Target, a ParE-like toxin domain protein from Nitrososphaerota: MWDADFDNLFRRQYKRLDSQLQKRVDDAVAEIVGSEDPTKLGEQKRGHLKHFYAYDLGRQYRIIYNISYNTKTIIFSNVGSHKQVYGKD

Starting binder, a 118-residue nanobody: QVKLEESGGGLVQAGGSLRLSCAASGRTSVIQRIGWFRQTPGKERELVAAIKSRTGSTHYADSVKGRFTISRDNAKSTVYLQMNSLKPEDTAVYYCAAKGFLKEYDYWGPGTQVTVSS

Here is the predicted structure of the unmutated complex.
Amino acid sequence: MWDADFDNLFRRQYKRLDSQLQKRVDDAVAEIVGSEDPTKLGEQKRGHLKHFYAYDLGRQYRIIYNISYNTKTIIFSNVGSHKQVYGKD
Amino acid sequence: QVKLEESGGGLVQAGGSLRLSCAASGRTSVIQRIGWFRQTPGKERELVAAIKSRTGSTHYADSVKGRFTISRDNAKSTVYLQMNSLKPEDTAVYYCAAKGFLKEYDYWGPGTQVTVSS
């Protein structure tokens, strides 16, 4: 059981999504925070972002999150299309 | 979608007790919190008590602390509001509402009347 923390950027990106994608994000967040092992729900990123995971929302949209074990919190950083999420990645 | 239905309202004498129930159905996994709100005519709805669905953490308005208790039964997808030491100023329509992680309270029940007579 995990708490959730959302970056301001994540919140802005979420608001720009259409309602169907917002529902997918809502379900994904619930799945991630309710999981025993949230690292199994996303693809681990590489390089300097290796502490982040990407949850596939379908249609090339994804959620970027990391896990704070000290606070037992999932930190949601980005949501959007591949270009919007990975930027410099 | 999330659907909420309240029950347990009614008429009670001051000093008495009532227990309200809020049954949740549908996409209940997306709910972060369930809250009880109340509204008197001509006033805005006010939050009375809330509970986080996953952790059970609670919050109470100052006006009801020590008198009201919010609790949950996850097996029944039901949240309860135990109201003790009721006062005439507790008279209101009580609403159950749910909020997701990224949204405000978006899902509302139809409300149940609580009337506390002096």
């Amino acid at each position: 059981m995990w708490d959730a923390d959302f970056d301001n950027l994540f919140r802005r990106q979420y608001k720009r999504l259409d309602s169907q994608l917002q529902k997918r994000v809502d379900d994904a967040v619930a799945e991630i925070v309710g999981s025993e092992d949230p690292t199994k729900l996303g693809e681990q990123k590489r390089g300097h972002l290796k502490h982040f995971y990407a949850y596939d929302l379908g249609r090339q949209y994804r959620i970027i999150y990391n896990i704070s074990y000290n606070t037992k919190t999932i930190i949601f950083s980005n949501v959007g299309s591949h270009k919007q999420v990975y930027g410099k990645d | 979608q999330v659907k909420l239905e309240e029950s347990g309202g009614g008429l009670v004498q001051a000093g008495g007790s009532l227990r309200l129930s809020c049954a949740a159905s549908g996409r209940t996994s997306v709910i972060q919190r369930i809250g009880w709100f109340r509204q008197t005519p001509g006033k805005e709805r006010e939050l009375v008590a809330a509970i986080k669905s996953r952790t059970g953490s609670t919050h109470y308005a100052d006006s009801v602390k020590g008198r009201f208790t919010i609790s949950r039964d996850n097996a029944k997808s039901t949240v309860y509001l135990q109201m003790n030491s009721l006062k005439p100023e507790d008279t209101a329509v009580y609403y159950c509402a749910a909020k997701g992680f990224l949204k405000e309270y978006d899902y509302w029940g139809p409300g149940t009347q609580v009337t506390v007579s002096s």

Numbering runs sequentially along each chain. The site is largely helical, with a hydrophobic patch beside two aspartates. From the binder's CDR3, F101 rests on target F6, V29, A30 and V33, and L102 on target F6, F10 and Y14, while K103 lies against target Y14 and forms a salt bridge with D26. In CDR1, R27 pairs with target D27 and hydrogen bonds to the K23 backbone, and V30 touches target D26 and D27. In CDR2, R54 meets target M1 and hydrogen bonds to the A30 backbone.

All structures and binding changes here are computed predictions, not observations. Each step modifies the baseline, the best design so far.

Step 1 substitutes L to Y at position 102, and is predicted to underperform the baseline by a wide margin. Leucine sits among target F6, F10 and Y14, whereas the tyrosine variant has no reliable placement. A larger ring with a polar tip may fit poorly between these aromatics.

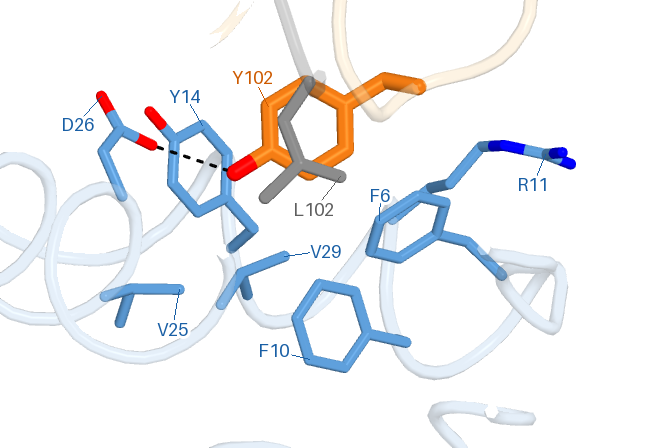
L to Y at binder position 102, with the old side chain gray, the new one orange, and target residues including F6, F10 and Y14 blue. Here and below, any dashes link polar atoms that lie close in one sampled model; the text counts only contacts that most of the models share.

Step 2 evaluates R to K at positions 27 and 54 with L to G at 102, which badly hurt predicted binding. No convincing complex emerges. Glycine removes the side chain that meets the target's aromatics, a plausible cause, though the lysines may contribute.

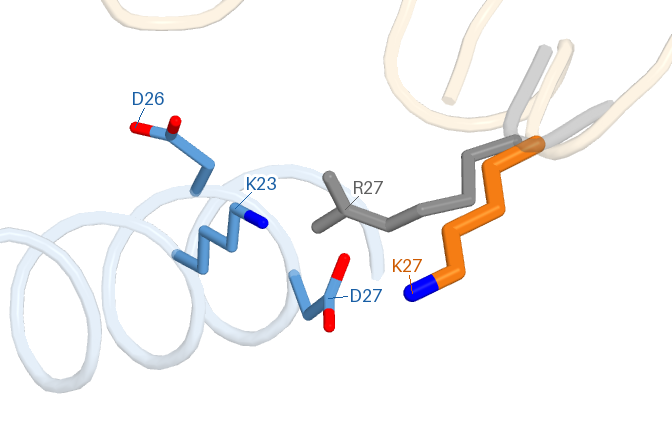
R to K at position 27, overlaid on the earlier pose beside target K23, D26 and D27.

In step 3, the variant with F to M at position 101 is expected to bind far less tightly than the baseline. Its pose is uncertain. A flexible methionine probably cannot replace the flat ring that covers target F6, V29, A30 and V33.

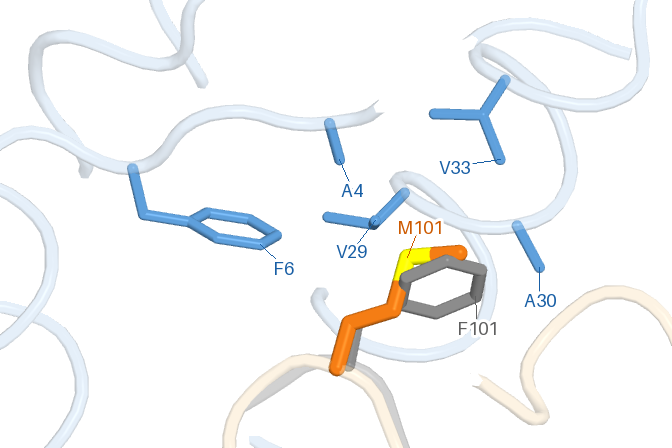
F to M at position 101, with target F6, V29, A30 and V33.

Step 4 combines R to N at position 27, V to P at 30 and F to L at 101, and seems in the model to strongly disfavor complex formation. No dependable structure results. Both the charge facing target D27 and the ring on target F6 are gone, so the blame cannot be apportioned.

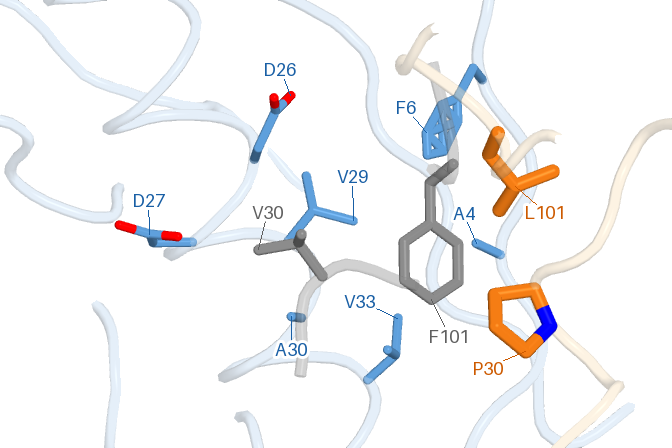
F to L at position 101 and V to P at 30, with target F6, D26, D27 and V33.

For step 5, K to N at position 52 and L to W at 102, the predicted effect on affinity is very detrimental. The variant cannot be placed with confidence. Binder K52 only grazes target D3, so crowding of the target's aromatics by tryptophan seems the likelier cause.

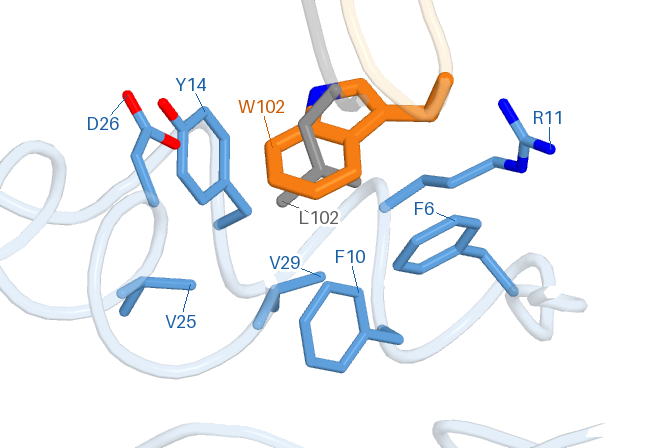
L to W at position 102, with target F6, F10 and Y14.

Step 6 substitutes V to F at position 30, R to P at 54 and L to M at 102, and its computed standing is far below the baseline. A contact residue changes in every binding loop, and proline cannot reproduce arginine's hydrogen bond to target A30. With no settled pose, these effects stay entangled.

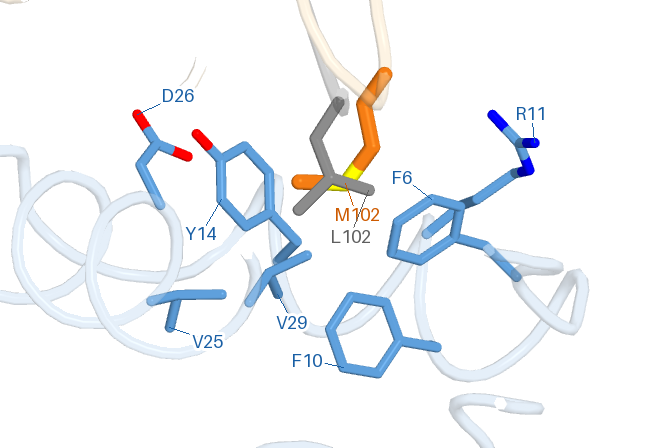
L to M at position 102, with target F6, F10 and Y14.

Step 7 tests R to Y at position 27 and L to F at 102, which greatly hurt modelled binding. The charge that pairs with target D27 disappears, and a rigid ring replaces the leucine against target F6, F10 and Y14. Where the new side chains would sit is unresolved.

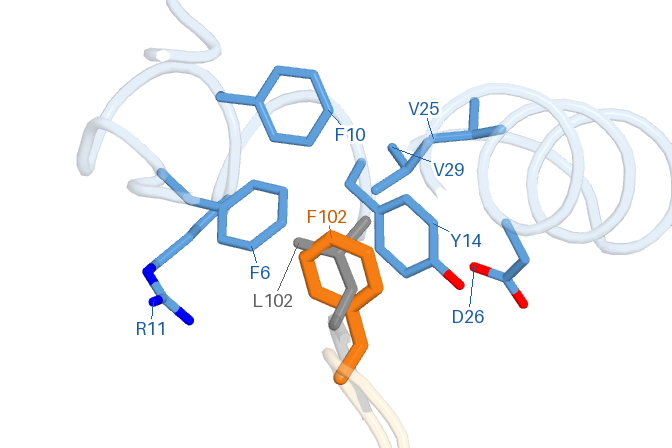
L to F at position 102, with target F6, F10 and Y14.

In step 8, the variant with only R to Y at position 27 is predicted to bind less tightly than the baseline. It lacks a trustworthy pose, perhaps because tyrosine cannot form the salt bridge to target D27. The drop is smaller than in step 7, suggesting that binder F102 adds its own cost there.

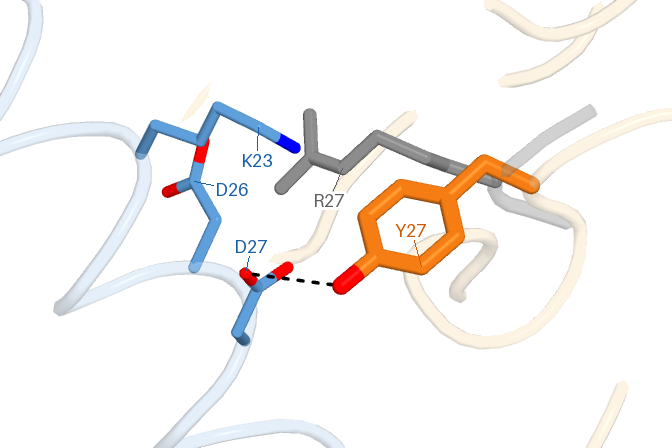
R to Y at position 27, with target K23, D26 and D27.

Step 9 brings R to Y at position 54, F to Y at 101 and K to P at 103, which appear in the model to disfavor the complex. No clear binding mode is found. Proline forfeits the salt bridge to target D26 and may distort CDR3, but its effect is not isolated.

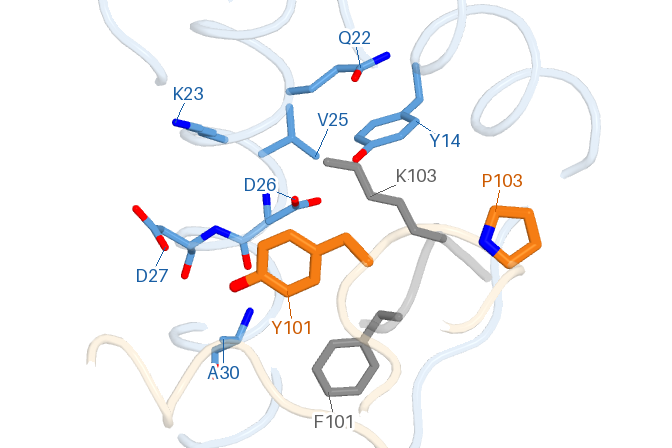
F to Y at position 101 and K to P at 103, overlaid on the earlier pose near target Y14, D26 and A30.

For step 10, R to I at position 27 and L to T at 102, the expected effect on affinity is a large loss. The new contacts are uncertain. Isoleucine offers target D27 no charge, and small, polar threonine probably covers the target's aromatics less well than leucine.

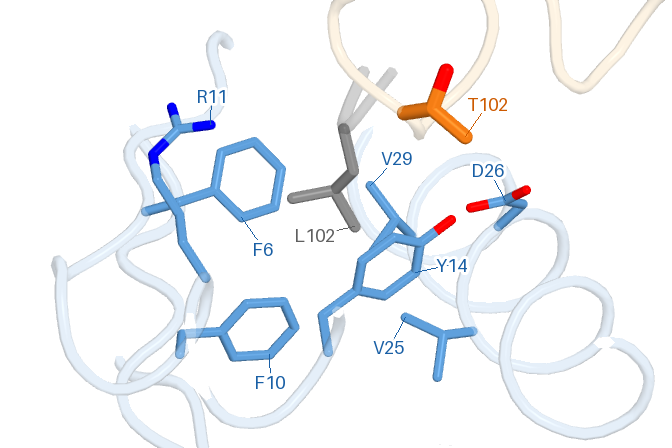
L to T at position 102, overlaid on the earlier pose near target F6, F10 and Y14.

Step 11 substitutes S to D at position 29 and R to E at 54, and is predicted to trail the baseline. The serine only brushes target A30, while the arginine bonds to its backbone. The variant has no firm placement; two new acids may be unwelcome near target D3, D26 and D27.

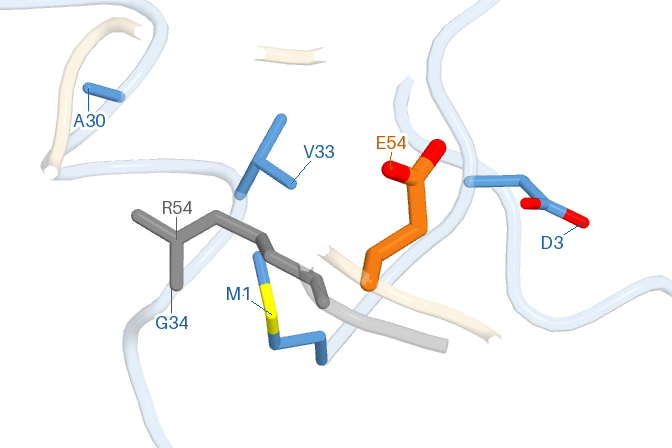
R to E at position 54, with target M1, D3 and A30.

Step 12 evaluates R to N at position 54, which helps predicted binding. Arginine's contacts with target M1 and A30 give way to a hydrogen bond with the target's W2 backbone and packing against V33. A short, neutral amide seems well suited to this stretch of main chain. N54 joins the baseline.

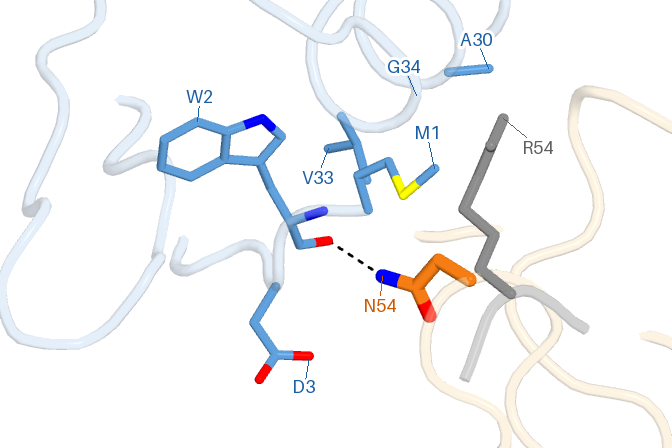
R to N at position 54, with target M1, W2, A30 and V33.

In step 13, the variant with R to G at position 27 is expected to bind less tightly than the baseline. The salt bridge to target D27 goes, and glycine makes no lasting contact. Binder V30 also leaves target D27, and binder N54 leaves target V33, suggesting that arginine steadies this pose.

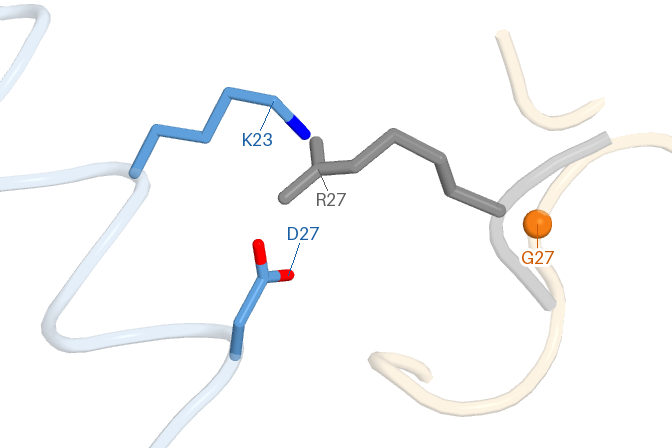
R to G at position 27, with target K23 and D27.

Step 14 pairs F to M at position 101 with L to T at 102, and seems in the model to heavily disfavor complex formation. Both residues covering the hydrophobic patch around target F6 are replaced, and no reliable pose remains. This agrees with steps 3 and 10.

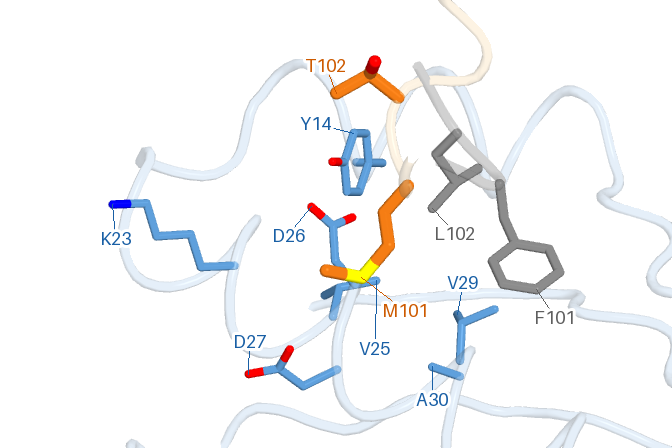
F to M at position 101 and L to T at 102, overlaid on the earlier pose near target Y14, V29 and A30.

For step 15, N to Q at position 54 and L to F at 102, the computed effect on affinity is strongly detrimental. The complex is poorly defined. The longer amide may miss the target's W2 backbone, and phenylalanine at 102 is already suspect from step 7.

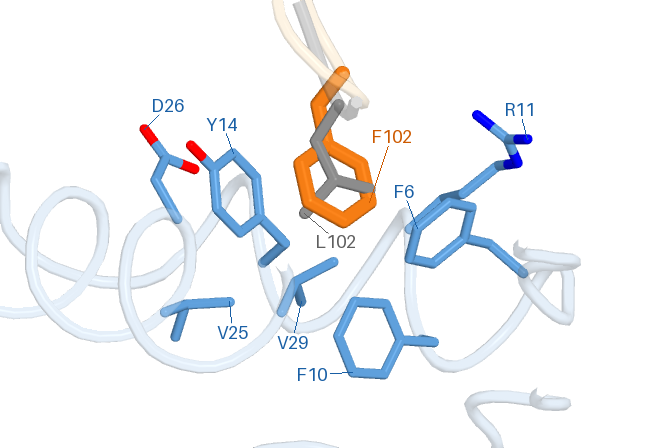
L to F at position 102, with target F6, F10 and Y14.

Step 16 substitutes L to E at position 102, and is predicted to fall far short of the baseline. No credible pose replaces leucine's packing on target F6, F10 and Y14. Burying a carboxylate among these rings, close to target D26, is probably costly.

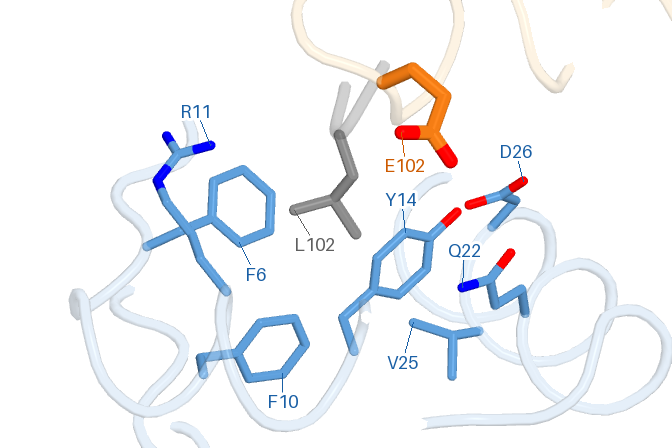
L to E at position 102, overlaid on the earlier pose near target F6, F10, Y14 and D26.

Step 17 tests Q to E at position 32, T to L at 55 and F to Y at 101, which together improve modelled binding. Binder position 32 makes no stable contact before or after. L55 packs against target D3, which threonine hardly reaches, and Y101 keeps target F6, V29 and V33 while exchanging A30 for A4.

Elsewhere, binder K103 gains a hydrogen bond to target Y14, while binder V30, K52 and N54 lose contacts with target D27, D3 and V33, respectively. The new interactions may outweigh those losses, but no single change can be credited. All three carry forward.

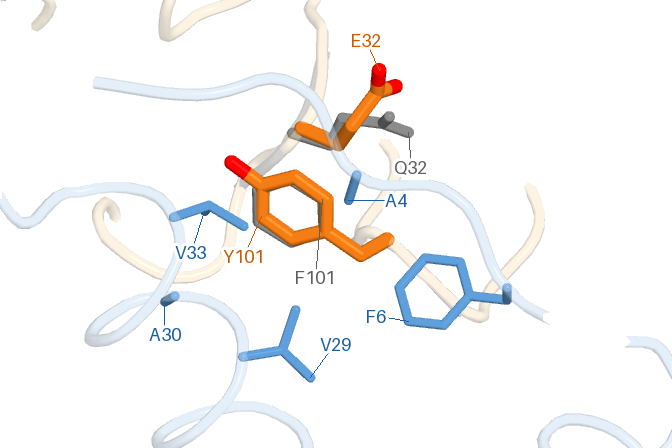
F to Y at position 101 and Q to E at 32, with target A4, F6, V29 and V33.

In step 18, the variant with L to F at position 102 and K to Y at 103 is predicted to bind much less tightly than the baseline. F102 keeps leucine's partners and adds target V25 and V29. Y103 hydrogen bonds to target Y14, as lysine does, and also to D26. Binder L55 reaches target K72, while Y101 loses target V33. These contacts do not explain so large a drop.

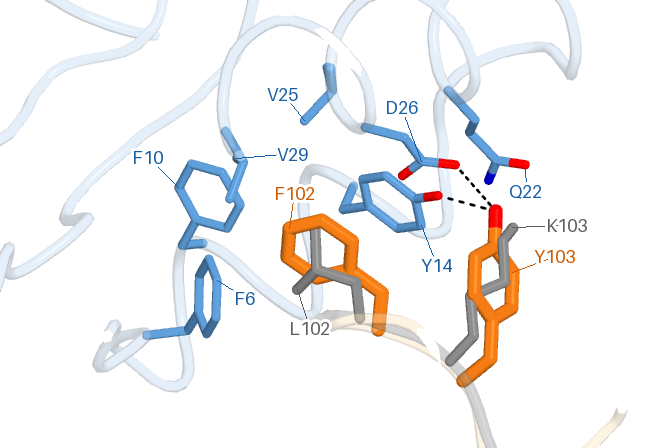
L to F at position 102 and K to Y at 103, with target F6, Y14, V25, D26 and V29.

Step 19 combines R to K at position 27 with V to Y at 30, and seems in the model to favor complex formation. K27 holds no steady contact, giving up the salt bridge to target D27 but also ending a close approach to the like-charged target K23. Where valine touches target D26, Y30 hydrogen bonds to target D27 and lies against it and A30, so it may take over arginine's role.

Binder N54 and L55 also gain packing on target W2 and K72, respectively, and K103 recovers its salt bridge with target D26. Both changes enter the baseline, their separate contributions unknown.

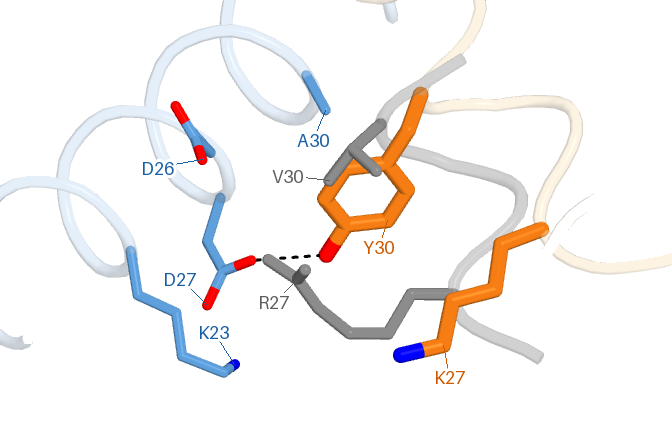
V to Y at position 30 and R to K at 27, with target K23, D26, D27 and A30.

The best design carries K27, Y30, E32, N54, L55 and Y101, has a confidently modelled interface, and is predicted to bind far better than the start: QVKLEESGGGLVQAGGSLRLSCAASGKTSYIERIGWFRQTPGKERELVAAIKSNLGSTHYADSVKGRFTISRDNAKSTVYLQMNSLKPEDTAVYYCAAKGYLKEYDYWGPGTQVTVSS

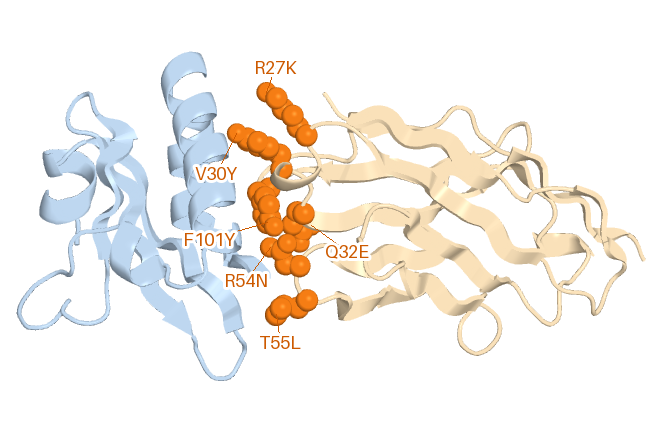
The whole final complex, with the target pale blue, the binder pale orange, and side chains that differ from the start as orange spheres.

The predictions favor a binder centered on CDR3, with leucine at 102 against target F6, F10 and Y14, an aromatic ring at 101 over target F6, V29 and V33, and lysine at 103 linking target Y14 and D26. Around this core they favor asparagine at 54 for the target's W2 backbone, the only gain traced to a single change. Tyrosine at 30 against target D27 and A30, and leucine at 55 against target D3 and K72, are supported only in combination with other changes.

The predictions argue most against replacing binder L102, since every variant that does so fares far worse, whether the replacement is larger, smaller, more flexible or charged. They also discourage removing the ring at 101, or taking arginine from position 27 without giving target D27 another polar partner.